Designing an antibody Fv against ribosomal protein bL25

The target is a large ribosomal subunit protein bL25 L25 domain-containing protein from Eubacteriales, and the sequence used may be just one domain of it.

Target sequence: MLEAKLRDLKKKGKVLRNSGLVTGTIKRKNGETSLISMVSHKLETYILRNGLNATMKVNLEGNVIDTKIRRAQKDIVLHNIINIDLIEI

Starting antibody Fv: VH: EVQLVQSGAEVKKPGESLKISCKGSGYTFTSYLIGWVRQMPGKGLEWMGIIFPDDSDTRYSPSFQGQVTISADKSISTAYLQWSSLKASDTAMYYCARMKPSVFIGGFFDYWGQGTLVTVSS VL: QSVLTQPPSVSGAPGQRVTISCTGSSSKTLIGVPVHWYQQLPGTAPKLLIYGNNRRPSGVPDRFSGSKSGTSASLAITGLQSEDEADYYCQSVDKNFGKVVFGGGTKLTVL

Folding the sequences together gives this model.
Amino acid sequence: MLEAKLRDLKKKGKVLRNSGLVTGTIKRKNGETSLISMVSHKLETYILRNGLNATMKVNLEGNVIDTKIRRAQKDIVLHNIINIDLIEI
Amino acid sequence: EVQLVQSGAEVKKPGESLKISCKGSGYTFTSYLIGWVRQMPGKGLEWMGIIFPDDSDTRYSPSFQGQVTISADKSISTAYLQWSSLKASDTAMYYCARMKPSVFIGGFFDYWGQGTLVTVSS
Amino acid sequence: QSVLTQPPSVSGAPGQRVTISCTGSSSKTLIGVPVHWYQQLPGTAPKLLIYGNNRRPSGVPDRFSGSKSGTSASLAITGLQSEDEADYYCQSVDKNFGKVVFGGGTKLTVL
């Protein structure tokens, strides 16, 4: 299970990435989209172990959501994940 | 400075147990994987298995599944490689190495321990 | 099982360029899979030399370079020096992630 935090829109994505975080979203069944951040090395290790098509159980500040990866965006130079878009299943 | 310091050389007899260690320092131990690599005398590198110390999820090479146990104690930043019953064919140099987790670059070992020589002879 | 094939040995004179190949043994190996390289000096642990096909970690001279084409990867060493005499290994991770694979190693002799 991966931990996620609600993202403060006042913080720039580059600042979060320099702190070892990945930006992302969760699209909920009710149509709402939560803006989130996740710890980069935990996300990379999870996907490295389970693949991009695996389901992902996410704890969003105490709310456990079953998700699937819709899109992973990578840095063109460094090839690390910089953004992850999730959809509730 | 990132370092992986392994336990000292071992001389053992067949049938004996052994647990060797790999202590990481200079980095966040739970942010990286630790792999174990065997090198038999005069031979190449063989991957044995890998552990993610954060959750202890462990993957073994098919050649080593059931032959060794890989574990970690994240409270002391240490990974272990362990045999319940050594064979003479276990005589080799054993390295631990840190793997950076990267989906798109693939996993690679950026820092290596100095090695632990294990000699098993009657 | 995936196998990475390297020549057992290569040699060159000081100042020359040498290359070391790393070839996948089946149609599924190395296509779309990054390759990494390690140098093992005599009596020492391996050291990361190249990662992600062609990236150099800090402290590795630019006379070391990596490339990849299809099922084959290559390590090139220009301006060959006597201290380059070592064993060189390629390595990849299986496409389905779960296996680390090393090549058999190449002994570089500087003449």

The site on the target includes a helix running from His41 to Asn50 and a strand and loop spanning Ala72 to Ile81. Binder residues are marked VH or VL, and numbering is sequential along each chain. All structures and binding outcomes described here are computed rather than measured. Each step edits the parent, the best design so far.

Step 1. Problem: What do VH Thr30Ser, Arg59Glu and Pro101Ala do to the starting design? Solution: The predicted effect is strongly negative. In the parent, VH Arg59 rests against target Arg49, VH Pro101 meets target Thr45, and VH Thr30 grazes target His41. The variant has no reliable pose, so the damage cannot be traced to one contact.

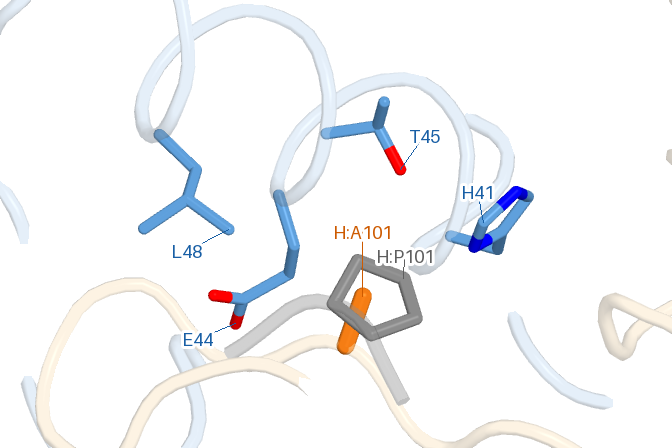
VH Pro101Ala is shown with target His41, Glu44, Thr45 and Leu48, with the old side chain gray, the new one orange and the target residues blue. Here and below, any dashes link polar atoms that lie close in one sampled model; the text goes by what most predictions agree on, which may be fewer bonds.

Step 2. Problem: How do VH Met99Ile and Ile105Phe, both in CDR-H3, fare? Solution: They rank far worse. VH Met99 has no steady contact in the parent, while VH Ile105 lies against target His79. An aromatic ring may be too bulky there, but the new binding geometry is uncertain.

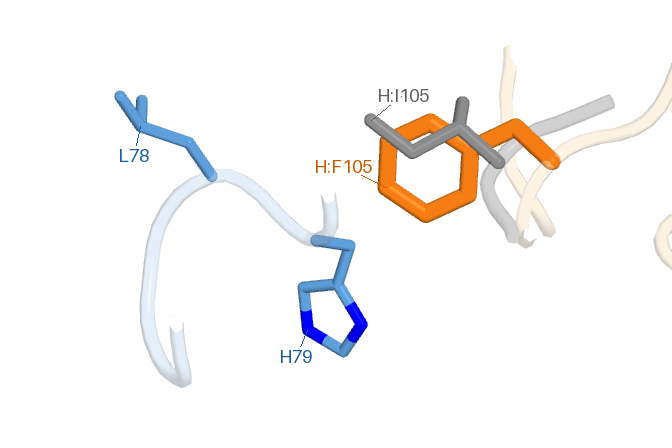
VH Ile105Phe is shown with target Leu78 and His79.

Step 3. Problem: What follows from VH Phe52Asp and Pro101Leu with VL Ile31Arg? Solution: The variant comes out far behind in the prediction and cannot be placed with confidence. VH Phe52 in CDR-H2 covers target Thr45 and Arg49, packing that a small, charged aspartate probably cannot supply. VH Pro101 also meets target Thr45, whereas VL Ile31 has no lasting contact.

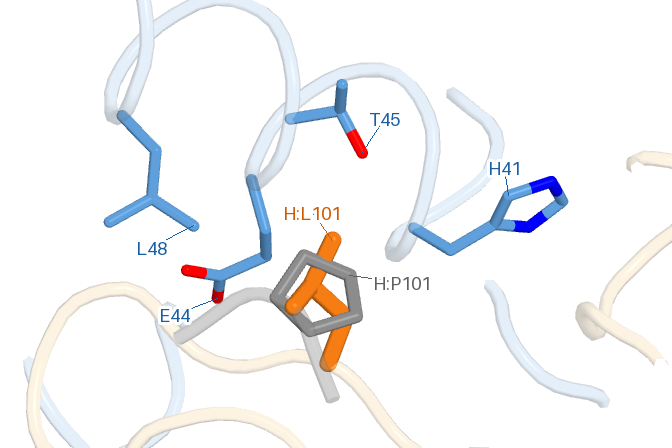
VH Pro101Leu appears with target His41, Glu44, Thr45 and Leu48.

Step 4. Problem: How does VH Pro101Val with VL Arg55Tyr compare with the parent? Solution: The pair is predicted to diminish binding sharply. VL Arg55 in CDR-L2 hydrogen-bonds to target His79 and the backbone of target Val77. Tyrosine may miss those bonds, and losing proline may loosen CDR-H3, though no dependable pose confirms either idea.

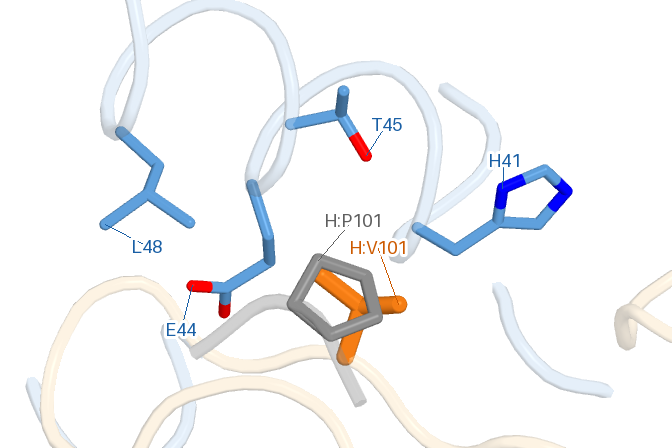
VH Pro101Val is drawn with target His41, Glu44, Thr45 and Leu48.

Step 5. Problem: What about VH Asp57Ser, Arg59Gln and Val103Ile? Solution: They rank far worse, leaving the pose unresolved. Serine cannot keep the salt bridge between VH Asp57 and target Arg49, which VH Arg59 also touches. VH Val103 nestles among target Glu44, Ile47, Leu48 and Ile81, where an extra carbon might alter the fit.

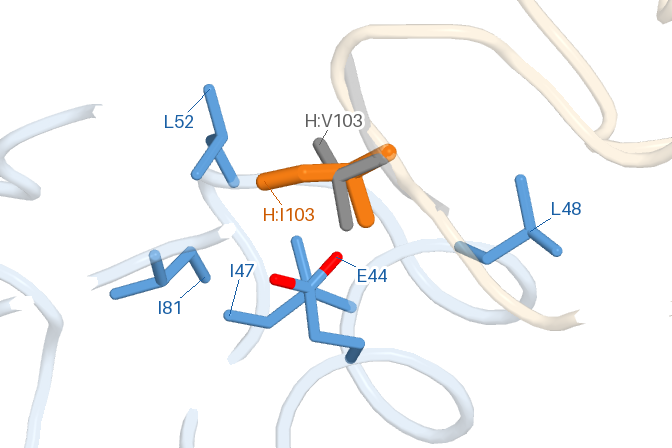
VH Val103Ile is shown with target Glu44, Ile47, Leu48, Leu52 and Ile81.

Step 6. Problem: Where do VH Val103Leu and VL Arg55Tyr leave the design? Solution: It falls far behind in the prediction, without a trustworthy pose. The backbone of VH Val103 hydrogen-bonds to target Glu44, so these edits alter attachment points on both the helix and the loop. VL Arg55Tyr is shared with step 4 but is isolated in neither.

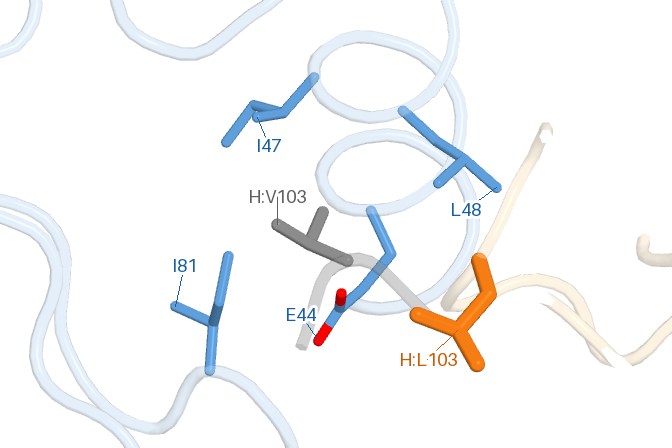
VH Val103Leu, laid onto the parent's pose, appears with target Glu44, Ile47, Leu48 and Ile81.

Step 7. Problem: What do VH Ser31Gln and Ser102Lys do? Solution: They are predicted to boost binding, and both pass into the new parent. VH Ser102 only brushes the target, whereas the longer lysine hydrogen-bonds to the backbone of target Leu78. VH Gln31 keeps serine's packing against target His41 but loses its hydrogen bond. Elsewhere, target Arg49 gains a backbone hydrogen bond with VH Asp57 and loses its salt bridge with VH Asp55, and VH Phe104 stops packing against target His79. The new bonds may outweigh the losses, though neither edit can take sole credit.

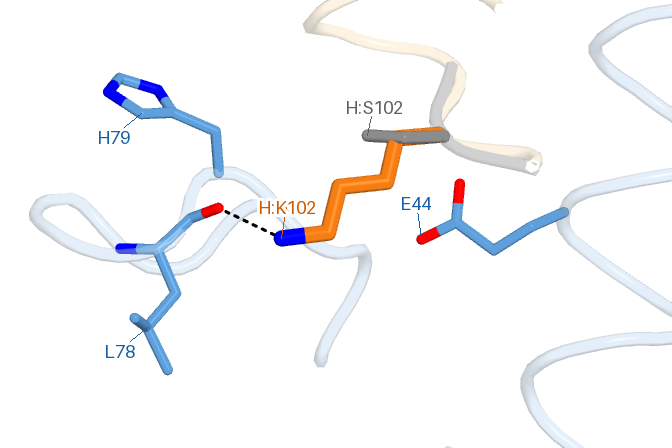
VH Ser102Lys is drawn with target Glu44, Leu78 and His79.

Step 8. Problem: How does this parent respond to VH Gln31Ala and Val103Tyr? Solution: The variant ranks worse. VH Ala31 loses the contact with target His41, and the binder adopts a different pose. VH Tyr103 meets target Ser40 and Asn80 instead of valine's largely hydrophobic patch, plausibly a poor exchange.

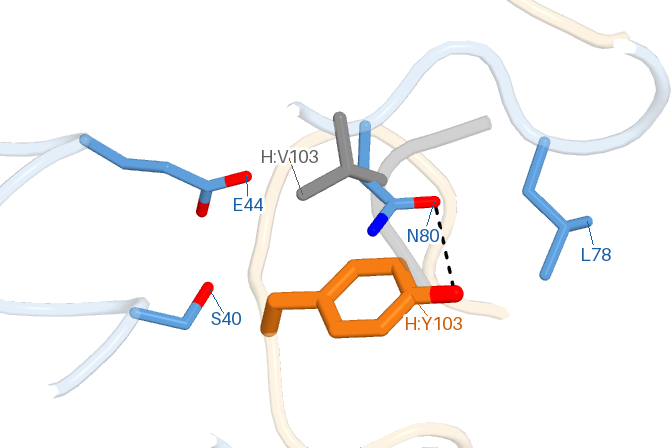
VH Val103Tyr appears with target Ser40, Glu44, Leu78 and Asn80, with the parent laid onto the new pose.

Step 9. Problem: What comes of VH Asp57Tyr and Phe104Gln with VL Gly98Asp? Solution: The predicted effect is strongly negative, and no clear pose emerges. Tyrosine removes the charge that pairs with target Arg49, and glutamine replaces a ring resting on target Ala72, Lys74 and Ile81. VL Gly98 skims target Leu48 and Arg49, perhaps with little room for a side chain.

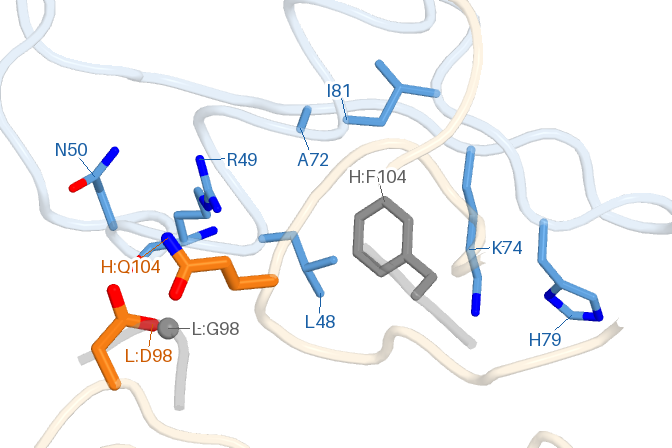
VH Phe104Gln and VL Gly98Asp, laid onto the parent's pose, appear with target Leu48, Arg49, Ala72, Lys74 and Ile81.

Step 10. Problem: How do VL Asn96Thr and Gly98Thr, both in CDR-L3, fare? Solution: They rank far worse, with an uncertain pose. The parent's contacts do not explain this, since VL Asn96 has no steady partner and VL Gly98 touches only lightly. The loop may need glycine's backbone freedom.

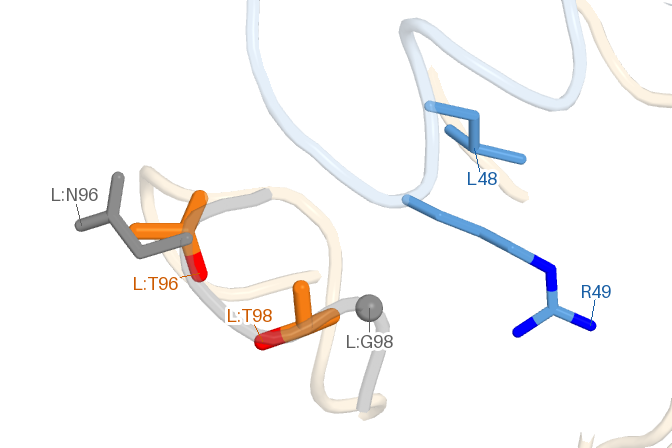
VL Gly98Thr and Asn96Thr are shown with target Leu48 and Arg49.

Step 11. Problem: What is the effect of VH Leu33Gln with VL Arg55Lys? Solution: The pair is predicted to diminish binding. VH Gln33 keeps leucine's contact with target Thr45 and adds packing and a hydrogen bond to target Arg49, while VH Pro101 picks up target Glu44. VL Lys55 still touches target His79 but loses arginine's hydrogen bond to it. That loss, or the cost of burying a polar glutamine, may outweigh the gains.

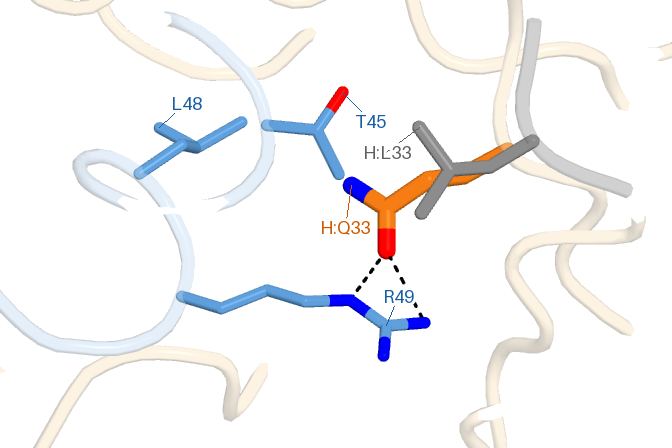
VH Leu33Gln is drawn with target Thr45, Leu48 and Arg49.

Step 12. Problem: What about VH Phe104Trp with VL Gly98Glu? Solution: This variant comes out far behind in the prediction and lacks a reliable placement. Tryptophan may overfill phenylalanine's place against target Ala72, Lys74 and Ile81. Glutamate could in principle pair with target Arg49, but it again displaces the CDR-L3 glycine.

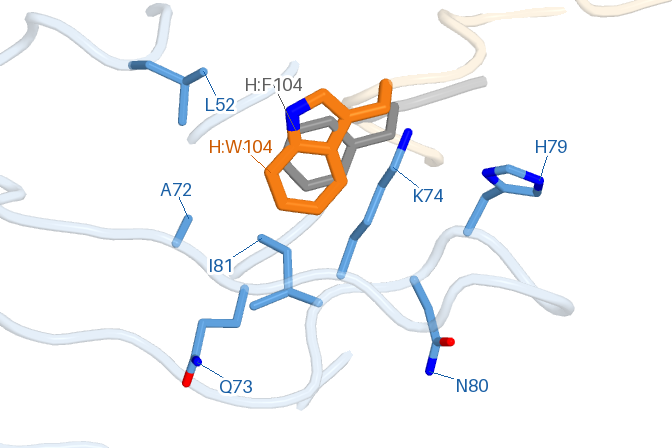
VH Phe104Trp appears with target residues including Ala72, Lys74, His79 and Ile81.

Step 13. Problem: How do VH Thr30Leu, Phe52Tyr and Met99Trp rank? Solution: They rank far worse. In this parent, VH Phe52 lies on target His41 and Thr45, while VH Thr30 and Met99 graze target His41 and Leu48, respectively. All three side chains grow, so crowding is plausible, but the modelled complex is too uncertain to show it.

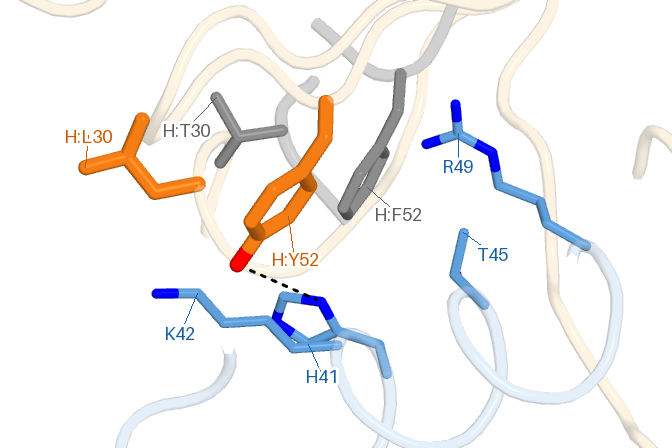
VH Phe52Tyr and Thr30Leu are shown with target His41, Lys42, Thr45 and Arg49.

Step 14. Problem: What follows from VH Gln31Ser with VL Gly98Pro? Solution: The predicted effect is strongly negative, with no settled pose. VH Ser31 restores a residue that contacts target His41 in the starting design, so suspicion leans toward the rigid proline. Every variant replacing VL Gly98 fares badly, although each carries other edits.

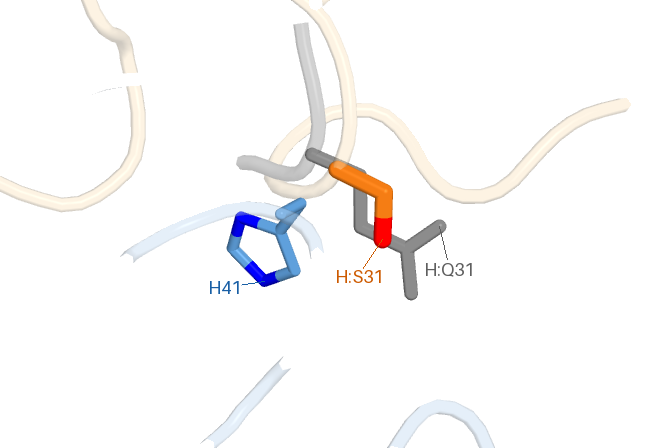
VH Gln31Ser is drawn with target His41.

Step 15. Problem: Where do VH Phe52Asp and Lys102Ser lead? Solution: They are predicted to diminish binding greatly. The edits remove the ring against target His41 and Thr45 and the long side chain that reaches target Leu78. Either loss could matter, and no credible pose separates them.

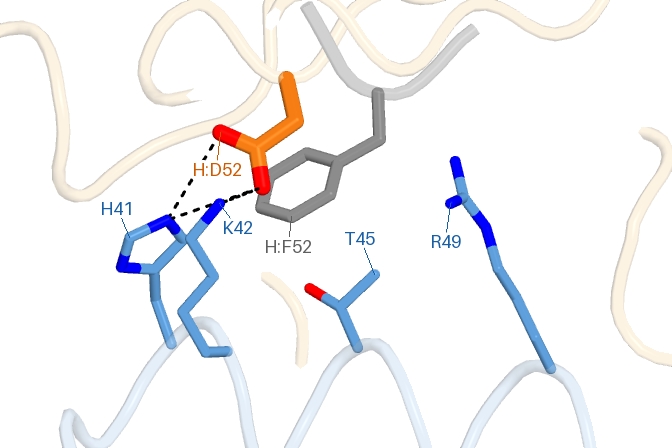
VH Phe52Asp appears with target His41, Lys42, Thr45 and Arg49.

Step 16. Problem: What do VH Pro101Met and Val103Asn do? Solution: They rank far worse and leave the binding mode undefined. Methionine gives up proline's backbone constraint beside target Thr45. Polar asparagine is probably a poor partner for target Ile47, Leu48 and Ile81.

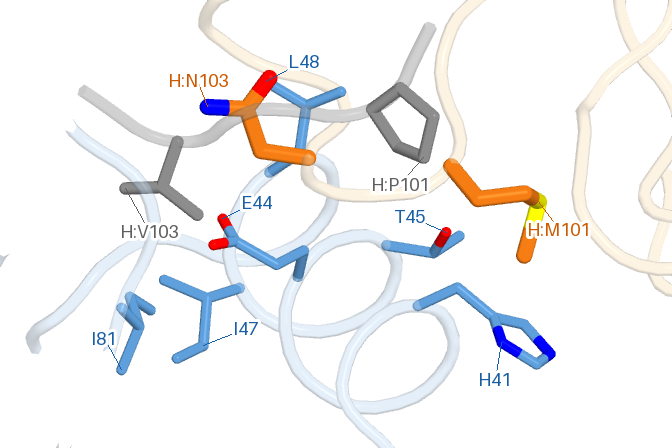
VH Val103Asn and Pro101Met, laid onto the parent's pose, appear with target His41, Glu44, Thr45, Ile47, Leu48 and Ile81.

Step 17. Problem: How do VH Gln31Asn and Arg59Trp with VL Lys95Tyr fare? Solution: They come out behind in the prediction. VH Trp59 removes a positive charge close to target Arg49 and lies against that residue and target Thr45. VL Tyr95 meets target Leu48, whereas lysine only skims target Gly51. However, the pose changes and VH Asn31 loses target His41, so these local gains may come at the expense of overall fit.

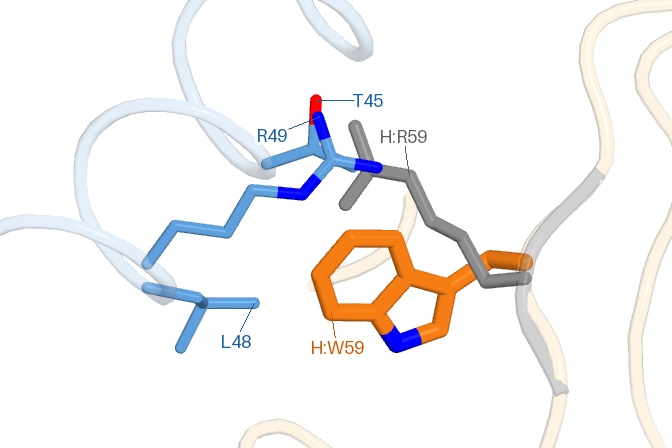
VH Arg59Trp is shown with target Thr45, Leu48 and Arg49, with the parent laid onto the new pose.

Step 18. Problem: What comes of VH Thr28Asn, Lys102Asn and Val103Tyr? Solution: The predicted effect is strongly positive, and all three edits are kept. VH Tyr103 retains the backbone hydrogen bond to target Glu44 and the contact with target Ile47, trading valine's other packing for target Leu52. VH Asn102 gives up the bond to target Leu78 and touches only lightly, while VH position 28 has no steady contact before or after. VH Pro101 gains target His41 and Glu44, and VL Arg55 regains its bond to the backbone of target Val77. The same tyrosine sits elsewhere in step 8, so its effect appears to depend on context. Keeping VH Gln31 or shortening VH residue 102 may let the ring reach this hydrophobic surface, but no edit is isolated.

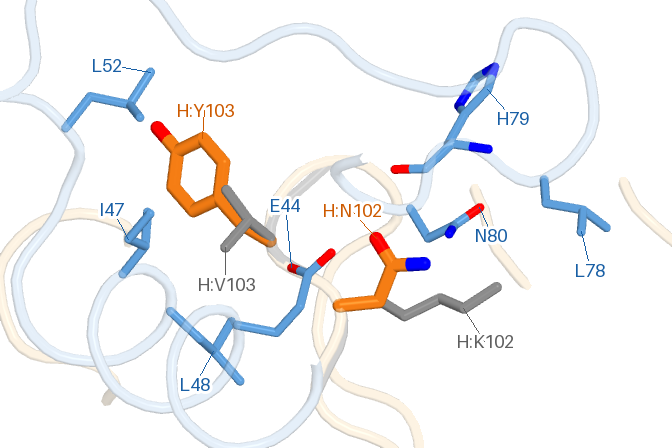
VH Val103Tyr and Lys102Asn are drawn with target Glu44, Ile47, Leu48, Leu52, Leu78, His79 and Asn80.

The best design overall comes from step 18 and carries VH Thr28Asn, Ser31Gln, Ser102Asn and Val103Tyr relative to the start. It ranks far better than the starting design, and its interface is predicted with confidence.

Final sequence: VH: EVQLVQSGAEVKKPGESLKISCKGSGYNFTQYLIGWVRQMPGKGLEWMGIIFPDDSDTRYSPSFQGQVTISADKSISTAYLQWSSLKASDTAMYYCARMKPNYFIGGFFDYWGQGTLVTVSS VL: QSVLTQPPSVSGAPGQRVTISCTGSSSKTLIGVPVHWYQQLPGTAPKLLIYGNNRRPSGVPDRFSGSKSGTSASLAITGLQSEDEADYYCQSVDKNFGKVVFGGGTKLTVL

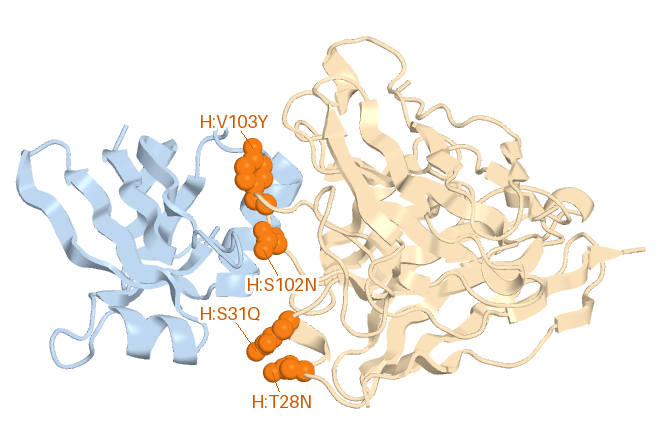
The final complex is shown with the target pale blue, the binder pale orange and the side chains that differ from the start as orange spheres.

What does this target want from a binder? Along its helix, the predictions favor VH Gln31 against target His41, and nonpolar VH Leu33, Phe52 and Pro101 around target Thr45. On either side, they favor acidic residues, with VH Asp54 pairing with target Lys42 and VH Asp57 with target Arg49. At VH 103, they favor a backbone hydrogen bond to target Glu44 and a side chain that covers hydrophobic surface. Tyrosine on target Ile47 and Leu52 serves best when accompanied by VH Asn28, Gln31 and Asn102. Along the target's strand and loop, the favored partners are hydrophobic VH Phe104 and Ile105, with VL Arg55 hydrogen-bonding to target Val77 and His79.

The predictions disfavor variants that replace VH Phe52, Asp57, Pro101 or Phe104, or VL Arg55 or Gly98, as well as those that shift the pose and lose the VH 31 contact. Because every step combines edits, these preferences are inferences from combinations rather than rules for single residues.